Side-chain replacements in a minibinder against a Leisingera GAF domain-containing protein

The target was a GAF domain-containing protein from an unclassified Leisingera.

Target sequence, possibly a single domain of the protein: MENSSQAAAVIQAIAECRDLLPQEKIRHLLASGNELFKTSSALVSRVQGSKYVVEYCVSQEAEVDPGTEFSLGDTYCVHTLRSEAPLAFHQAGSSEIAGHPCYDMFRLETYIGAPVKIGGAAWGTVNFTAIEAREPFEEADLEMMAALCDAVASELVASGQAASVHAGDKVT

Starting minibinder: SKSELRKKEYRAILIMPMMEQDGYTLEEVKEVIKEKFSKEEYELFIKIIEEKYNYLEERRKLQ

Folding the sequences together gives this model.
């Protein structure tokens, strides 16, 4: 409950910053999410078929360069997109996901992420991760994840980065 | 500490997909890992790096 109110306040404060570019607002949203979820790495990634393409990274552990590609099937985010809702693991190695390549590749214990939908279609994902496990996520955390994801989607549109579809890609 | 070593392992593993997608060989990846980490760290990480590289390479062949 408290975390939900805190997330809403942070999102509103960032949105109201007229002096920040949309790209800067995205980075602030990612940094805020790392604090709220007690994670160390945050990604905004575009999905193109089976390709997962990093667009933003805010991390205290390791930088992932914009444009870095992964196979979607080797990421937690294939499951997030499939569920079409926020997805969270607080101790992935002890969960049902432990046998999946997404865990084996990087052995990240903490994940919370949500699908970015633009124009009713899946554009990609926002997620927050940590190497260490944490206490279980609560329903309020999933609500915060959704709110942060919606805020990032709005800034992607404002920045002109929402163009993931074929002919008629938006330019803003 | 064990926590710091795990973080270094994560960083080493993360370098690999970035290089593999650009066409670097496993030996070239190993050379980068050797330069970024201590000899002791390299010896600890190398088996998992080889395993992950071979996995990614096999996945690409099926694409």
């Amino acid at each position: 409950m408290e975390n939900s109110s805190q997330a809403a306040a942070v999102i509103q404060a960032i949105a109201e910053c007229r002096d920040l570019l949309p790209q800067e607002k995205i980075r602030h949203l990612l940094a805020s999410g790392n604090e709220l979820f007690k994670t160390s790495s945050a990604l905004v990634s575009r999905v193109q078929g089976s390709k997962y393409v990093v667009e933003y990274c805010v991390s205290q552990e390791a930088e992932v360069d914009p444009g870095t590609e992964f196979s979607l099937g080797d990421t937690y985010c294939v499951h997030t997109l499939r569920s079409e809702a926020p997805l969270a693991f607080h101790q992935a190695g002890s969960s049902e996901i432990a046998g999946h390549p997404c865990y084996d590749m990087f052995r990240l214990e903490t994940y919370i992420g949500a699908p970015v939908k633009i124009g009713g279609a899946a554009w990609g994902t926002v997620n927050f991760t940590a190497i260490e496990a944490r206490e279980p996520f609560e329903e309020a955390d999933l609500e915060m994840m959704a709110a942060l994801c919606d805020a990032v989607a709005s800034e992607l549109v404002a920045s002109g980065q929402a163009a993931s579809v074929h002919a008629g890609d938006k330019v803003t | 500490s064990k926590s710091e070593l795990r973080k270094k392992e994560y960083r080493a593993i993360l370098i690999m997909p970035m290089m593999e997608q650009d066409g670097y060989t496993l030996e070239e990846v190993k050379e980068v890992i050797k330069e970024k980490f201590s000899k002791e760290e390299y010896e600890l990480f190398i088996k998992i790096i080889e395993e992950k590289y071979n996995y990614l390479e096999e996945r690409r062949k099926l694409q």

All structures and binding effects described here were predicted by computation, and none was measured.

1. Changing the binder's leucine 14 to phenylalanine made the modelled interface deteriorate sharply, and the starting design remained the baseline. Leu14, in helix 1, had rested against a hydrophobic patch formed by the target's Ala62, Val64 and Phe106. The variant could not be placed reliably on the target, so poor accommodation of the larger, rigid ring was only an inference.

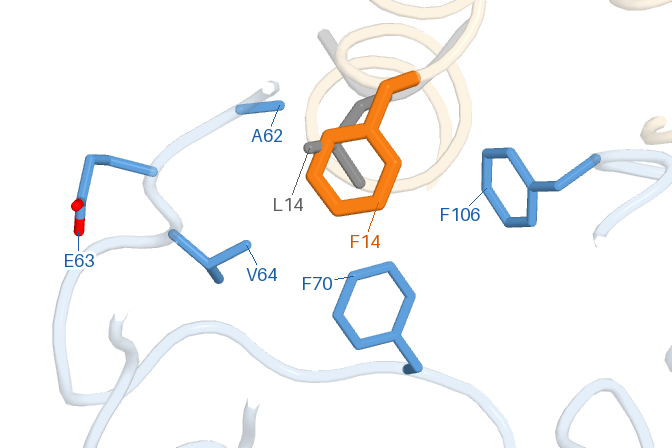
Leucine 14 to phenylalanine near target Ala62, Val64, Phe70 and Phe106, with the old side chain in gray, the new one in orange and target residues in blue. Throughout, dashed lines are the polar contacts of just the one model drawn; some don't hold up in repeat predictions, and the text doesn't count them.

2. A variant combining lysine 7 to arginine with lysine 39 to glutamate came out ahead in the prediction and became the baseline. In helix 1, Arg7 kept the lysine's contact with target Ile131 and its salt bridge to Glu61, and added a bridge to Glu132, which lost its hydrogen bond to binder Ser3. Position 39, in helix 3, had no lasting target contact with either side chain. Arginine's broad guanidinium group suits a pair of carboxylates, but neither replacement was tested alone.

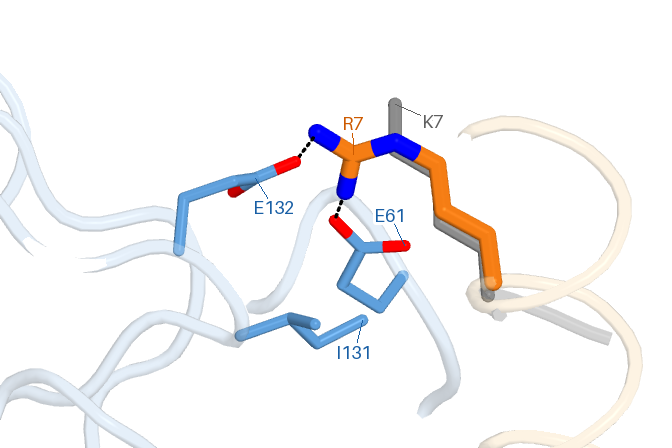
Lysine 7 to arginine, with target Glu61, Ile131 and Glu132.

3. The replacement of tyrosine 10 to valine came out far behind in the prediction and was discarded. From helix 1, the tyrosine had lain against the target's Glu61, Phe106, Leu108 and Ile131, whereas valine yielded no dependable model of the complex. A short, β-branched side chain probably could not span this largely nonpolar surface.

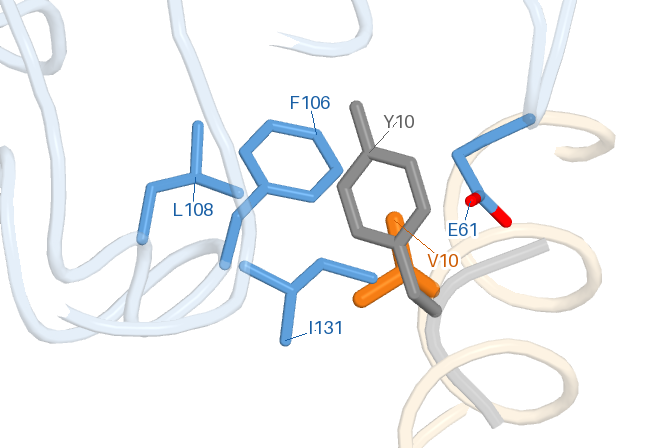
Tyrosine 10 to valine, with target Glu61, Phe106, Leu108 and Ile131.

4. With proline 17 to tyrosine and leucine 56 to phenylalanine, the modelled interface improved, and both entered the baseline. Pro17, in helix 1, had touched only target Phe70. The tyrosine also reached the target's Asp74 and Phe106, and hydrogen-bonded to Asp74 and the backbone of Ser71. Nearby, binder Leu14 exchanged target Ala62 and Val64 for Phe70, while in helix 3, Phe56 met target Met105 as the leucine had. An aromatic ring with a polar tip suits the mixed surface facing position 17, and removing a proline may have steadied the helix, although this variant did not separate the two replacements.

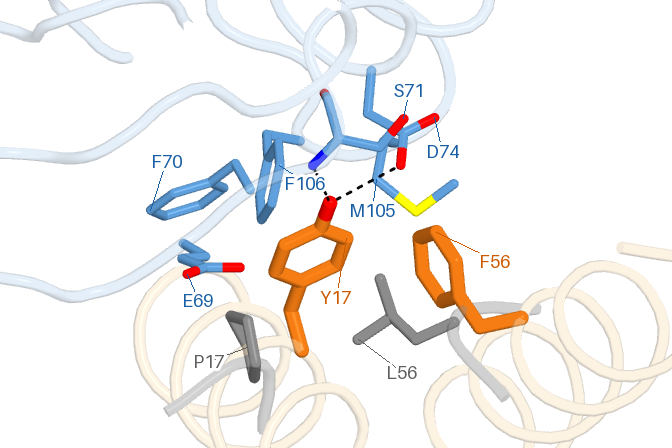
Proline 17 to tyrosine and leucine 56 to phenylalanine, with target Phe70, Ser71, Asp74, Met105 and Phe106.

5. Changing glutamate 20 to glutamine improved the modelled interface, and the variant became the baseline. Neither side chain at this helix 1 position engaged the target consistently. Binder Leu14 returned from target Phe70 to Ala62 and Val64, and binder Tyr17 gained contact with target Thr68 while losing its hydrogen bonds. These shifts did not explain the gain, though removing a negative charge may have helped against an acidic target.

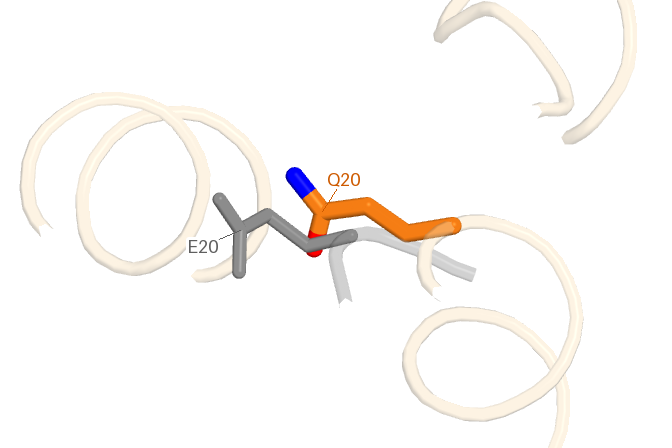
Glutamate 20 to glutamine, with no target residue close enough to be drawn.

6. Arginine 11 to tyrosine, together with lysine 52 to leucine, put the variant far behind in the prediction, and neither was kept. In helix 1, Arg11 had held target Glu61 through a salt bridge and a hydrogen bond to its backbone. In helix 3, Lys52 had hydrogen-bonded to the backbone of target Asp104 and Met105. No trustworthy bound arrangement emerged for the variant, and the loss could not be assigned to either replacement.

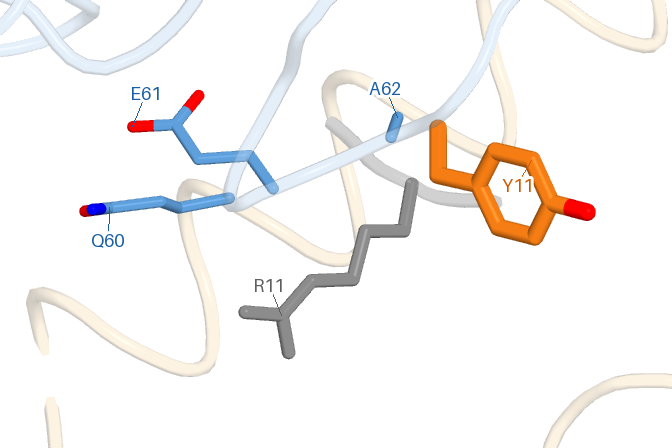
Arginine 11 to tyrosine, with target Gln60, Glu61 and Ala62.

7. On changing arginine 7 to proline, the modelled interface deteriorated greatly, so Arg7 stayed. The salt bridges to target Glu61 and Glu132 disappeared, and the proline only grazed Glu61 and Ile131. Binder Tyr17 regained its hydrogen bonds, but that did not compensate. Proline has neither a charge nor a backbone amide hydrogen, so it probably disturbed helix 1 as well as removing the attraction to the glutamates.

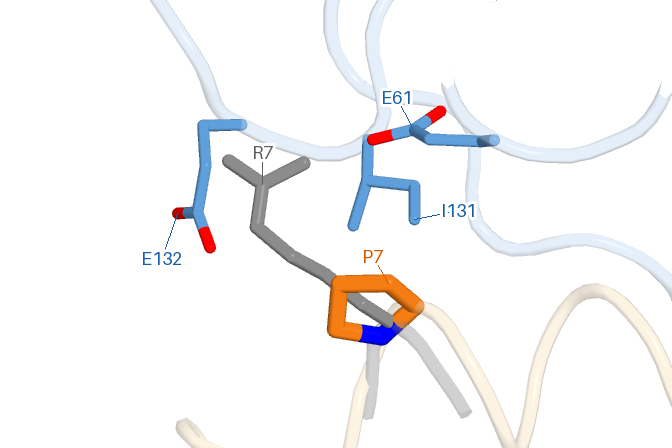
Arginine 7 to proline, with target Glu61, Ile131 and Glu132.

8. The variant bearing lysine 52 to isoleucine came out far behind in the prediction and was dropped. Isoleucine lay against target Met105 but could not reproduce the lysine's hydrogen bonds to the backbone of Asp104 and Met105. A short, β-branched side chain may have given up that polar contact without supplying enough reach or surface in return.

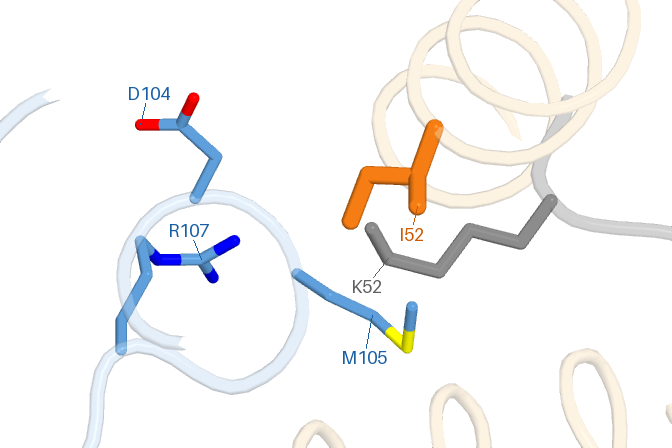
Lysine 52 to isoleucine, with target Asp104, Met105 and Arg107.

9. Returning phenylalanine 56 to leucine improved the modelled interface and set a new baseline. Both side chains contacted target Met105, so the local contacts did not account for the difference. Elsewhere, binder Tyr17 recovered its hydrogen bonds to target Ser71 and Asp74, and binder Leu14 moved toward target Phe70, but the same shifts had accompanied the loss in variant 7. The result suggested that Tyr17, rather than Phe56, had supplied the gain in variant 4.

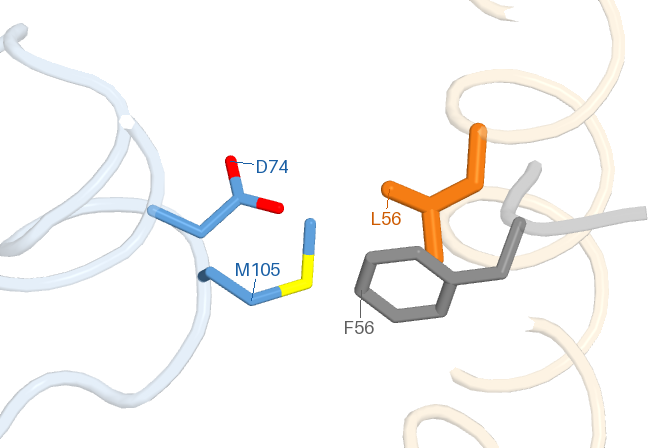
Phenylalanine 56 to leucine, with target Asp74 and Met105.

10. With arginine 6 to glycine, the design came out behind in the prediction, and the baseline stood. Arg6 had leaned on target Ile131, whereas glycine made no persistent contact. The cost may have reflected both the missing side chain and glycine's tendency to loosen a helix, here near the start of helix 1.

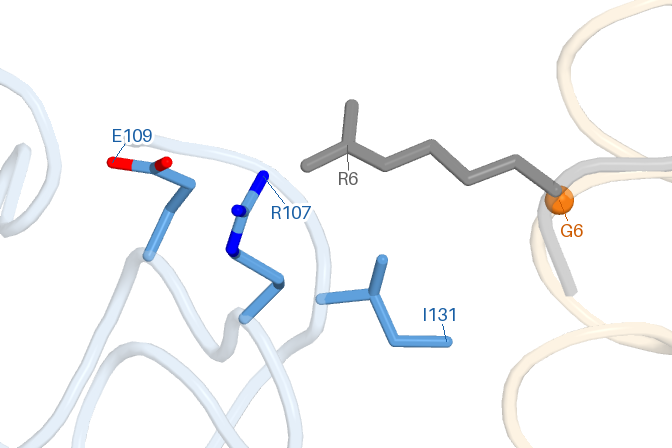
Arginine 6 to glycine, with target Arg107, Glu109 and Ile131.

11. Changing methionine 18 to asparagine left the modelled interface essentially unchanged, and methionine was retained. Met18, in helix 1, had rested on target Thr68, while the shorter, polar asparagine merely brushed Thr68, Glu69 and Phe70. Contact between this position and the target strand apparently contributed little.

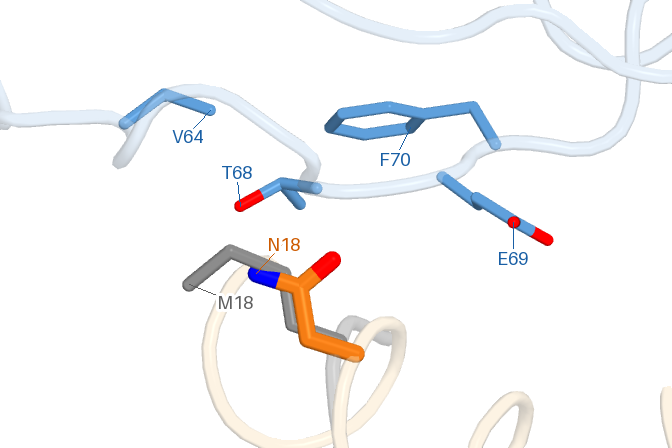
Methionine 18 to asparagine, with target Val64, Thr68, Glu69 and Phe70.

12. Tyrosine 17 to tryptophan caused a large deterioration of the modelled interface and was rejected. The indole still met the target's Phe70, Met105 and Phe106, but the hydrogen bonds to Asp74 and the Ser71 backbone were gone, and binder Met18 lost touch with target Thr68. Since variant 5 had advanced without those bonds, the bulk of the new ring probably mattered alongside the missing hydroxyl.

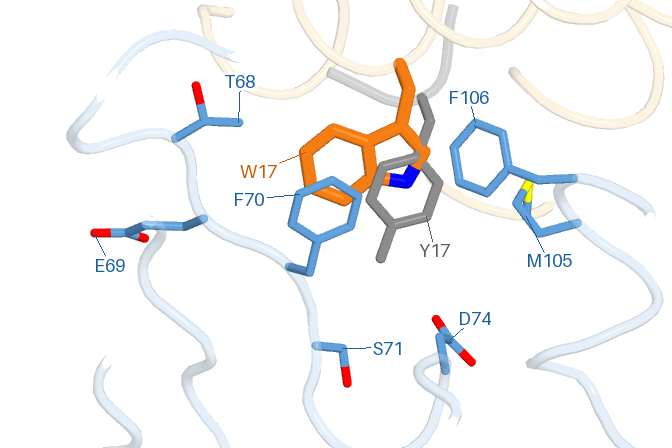
Tyrosine 17 to tryptophan, with target Thr68, Phe70, Ser71, Asp74, Met105 and Phe106.

13. Leucine 14 to phenylalanine, now made on the current baseline, came out behind in the prediction and was not adopted. The ring kept the leucine's contacts with target Phe70 and Phe106 and added Ala62 and Val64. Target Arg107 formed a salt bridge with binder Glu9 but also lay near the like charge of binder Arg6. Wider contact thus brought no predicted benefit, perhaps because the ring altered how helix 1 sat on the target.

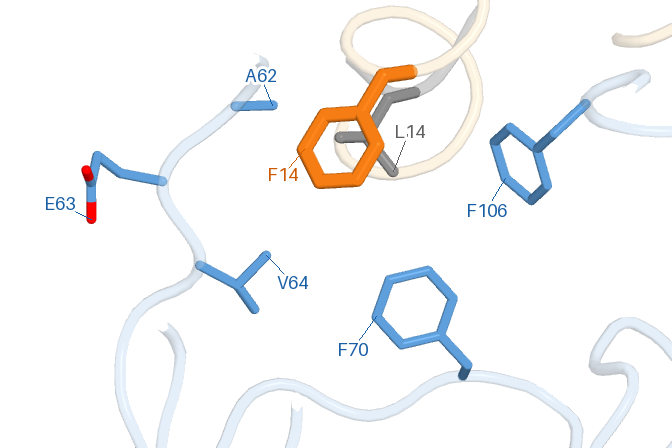
Leucine 14 to phenylalanine, with target Ala62, Val64, Phe70 and Phe106.

14. When tyrosine 10 to leucine was paired with tyrosine 17 to phenylalanine, the modelled interface deteriorated severely, and both tyrosines were retained. Leu10 preserved the nonpolar contacts with target Phe106, Leu108 and Ile131 but no longer reached Glu61. Phe17, lacking a hydroxyl, lost the hydrogen bonds and touched only target Phe70. Either replacement, or both, could have been responsible.

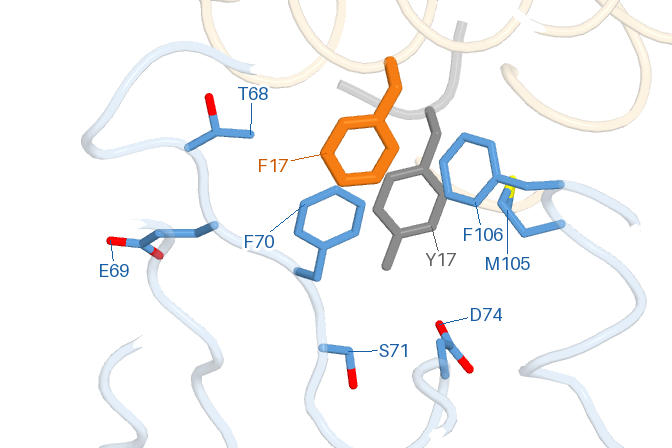
Tyrosine 17 to phenylalanine, with target Phe70, Ser71, Asp74, Met105 and Phe106.

15. Two replacements in helix 3, lysine 52 to tyrosine and arginine 59 to glutamine, came out behind in the prediction and were set aside. Like the lysine, Tyr52 contacted target Met105 and hydrogen-bonded to the Asp104 backbone. Gln59 lost the arginine's salt bridge to target Asp74 and found no stable partner. That bridge was the most visible loss, but the pairing left the cause open.

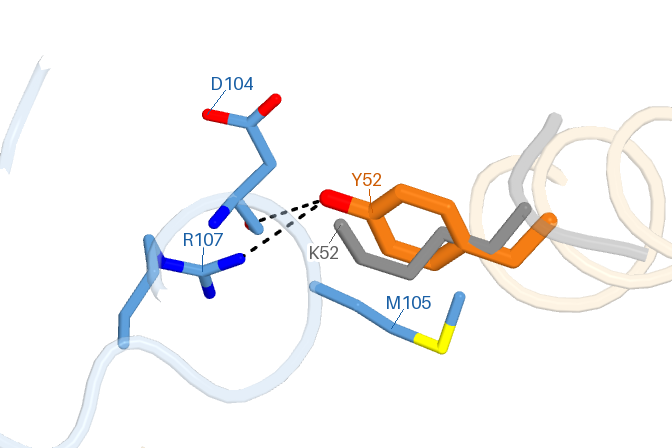
Lysine 52 to tyrosine, with target Asp104, Met105 and Arg107.

16. Arginine 59 to glutamate came out about level in the prediction, and the baseline kept its arginine. The salt bridge to target Asp74 gave way to a close approach of two negative charges, while target Arg107 paired with binder Glu9 and neared binder Arg6. Tolerance of this charge reversal suggested that the bridge to Asp74 mattered little, and that its loss alone was unlikely to explain variant 15.

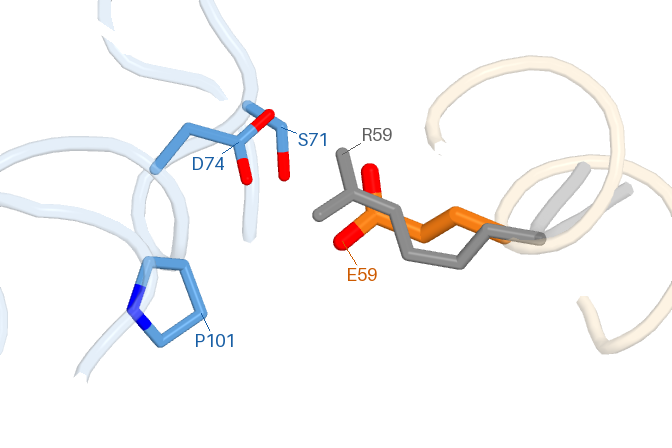
Arginine 59 to glutamate, with target Ser71, Asp74 and Pro101.

17. After the change of lysine 52 to tryptophan, the modelled interface was about as good as before, and lysine stayed. Tryptophan lost the hydrogen bond to the target's Asp104 backbone but lay against Asp104 and Met105. The bond therefore appeared dispensable, possibly because a broad ring could compensate with surface contact where isoleucine could not.

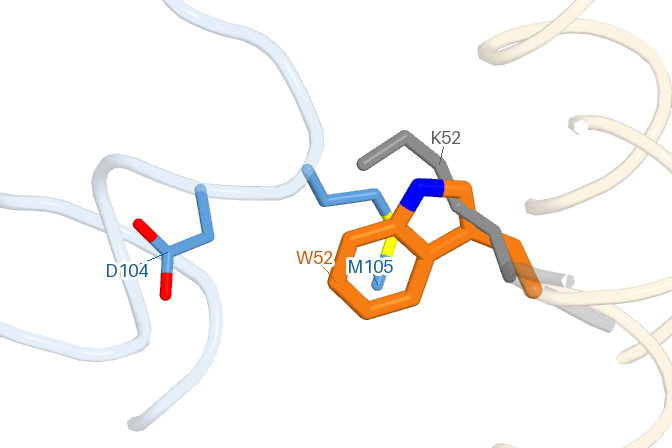
Lysine 52 to tryptophan, with target Asp104 and Met105.

The best design overall was variant 9, which came out far ahead of the starting design in the prediction and had a confidently modelled interface. It carried lysine 7 to arginine, proline 17 to tyrosine, glutamate 20 to glutamine and lysine 39 to glutamate.

Final minibinder: SKSELRRKEYRAILIMYMMQQDGYTLEEVKEVIKEKFSEEEYELFIKIIEEKYNYLEERRKLQ

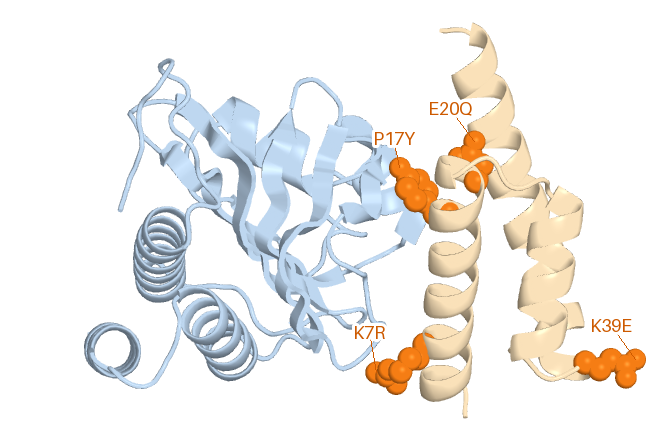
The whole final complex, with the target in pale blue, the binder in pale orange and the side chains that differ from the start as orange spheres.

Against this target, the predictions favored a binder whose first helix carried most of the interface. Its charged part placed Arg7 and Arg11 against target Glu61, with Arg7 also reaching Glu132, while binder Arg6 rested on target Ile131. Its nonpolar part set Tyr10 across target Phe106, Leu108 and Ile131, and the moderately sized Leu14 against target Phe70 and Phe106. At position 17, tyrosine offered a ring to the target's Phe70, Met105 and Phe106 and a hydroxyl to Ser71 and Asp74. Neutral glutamine was preferred to glutamate at position 20, despite making no steady contact.

In helix 3, the predictions favored leucine over phenylalanine at position 56, and lysine or tryptophan over isoleucine at position 52, both facing target Met105. Binder positions 18 and 59 tolerated asparagine and glutamate, respectively. The predictions disfavored glycine at position 6, proline at 7, valine at 10, and added bulk in the form of phenylalanine at 14 or tryptophan at 17.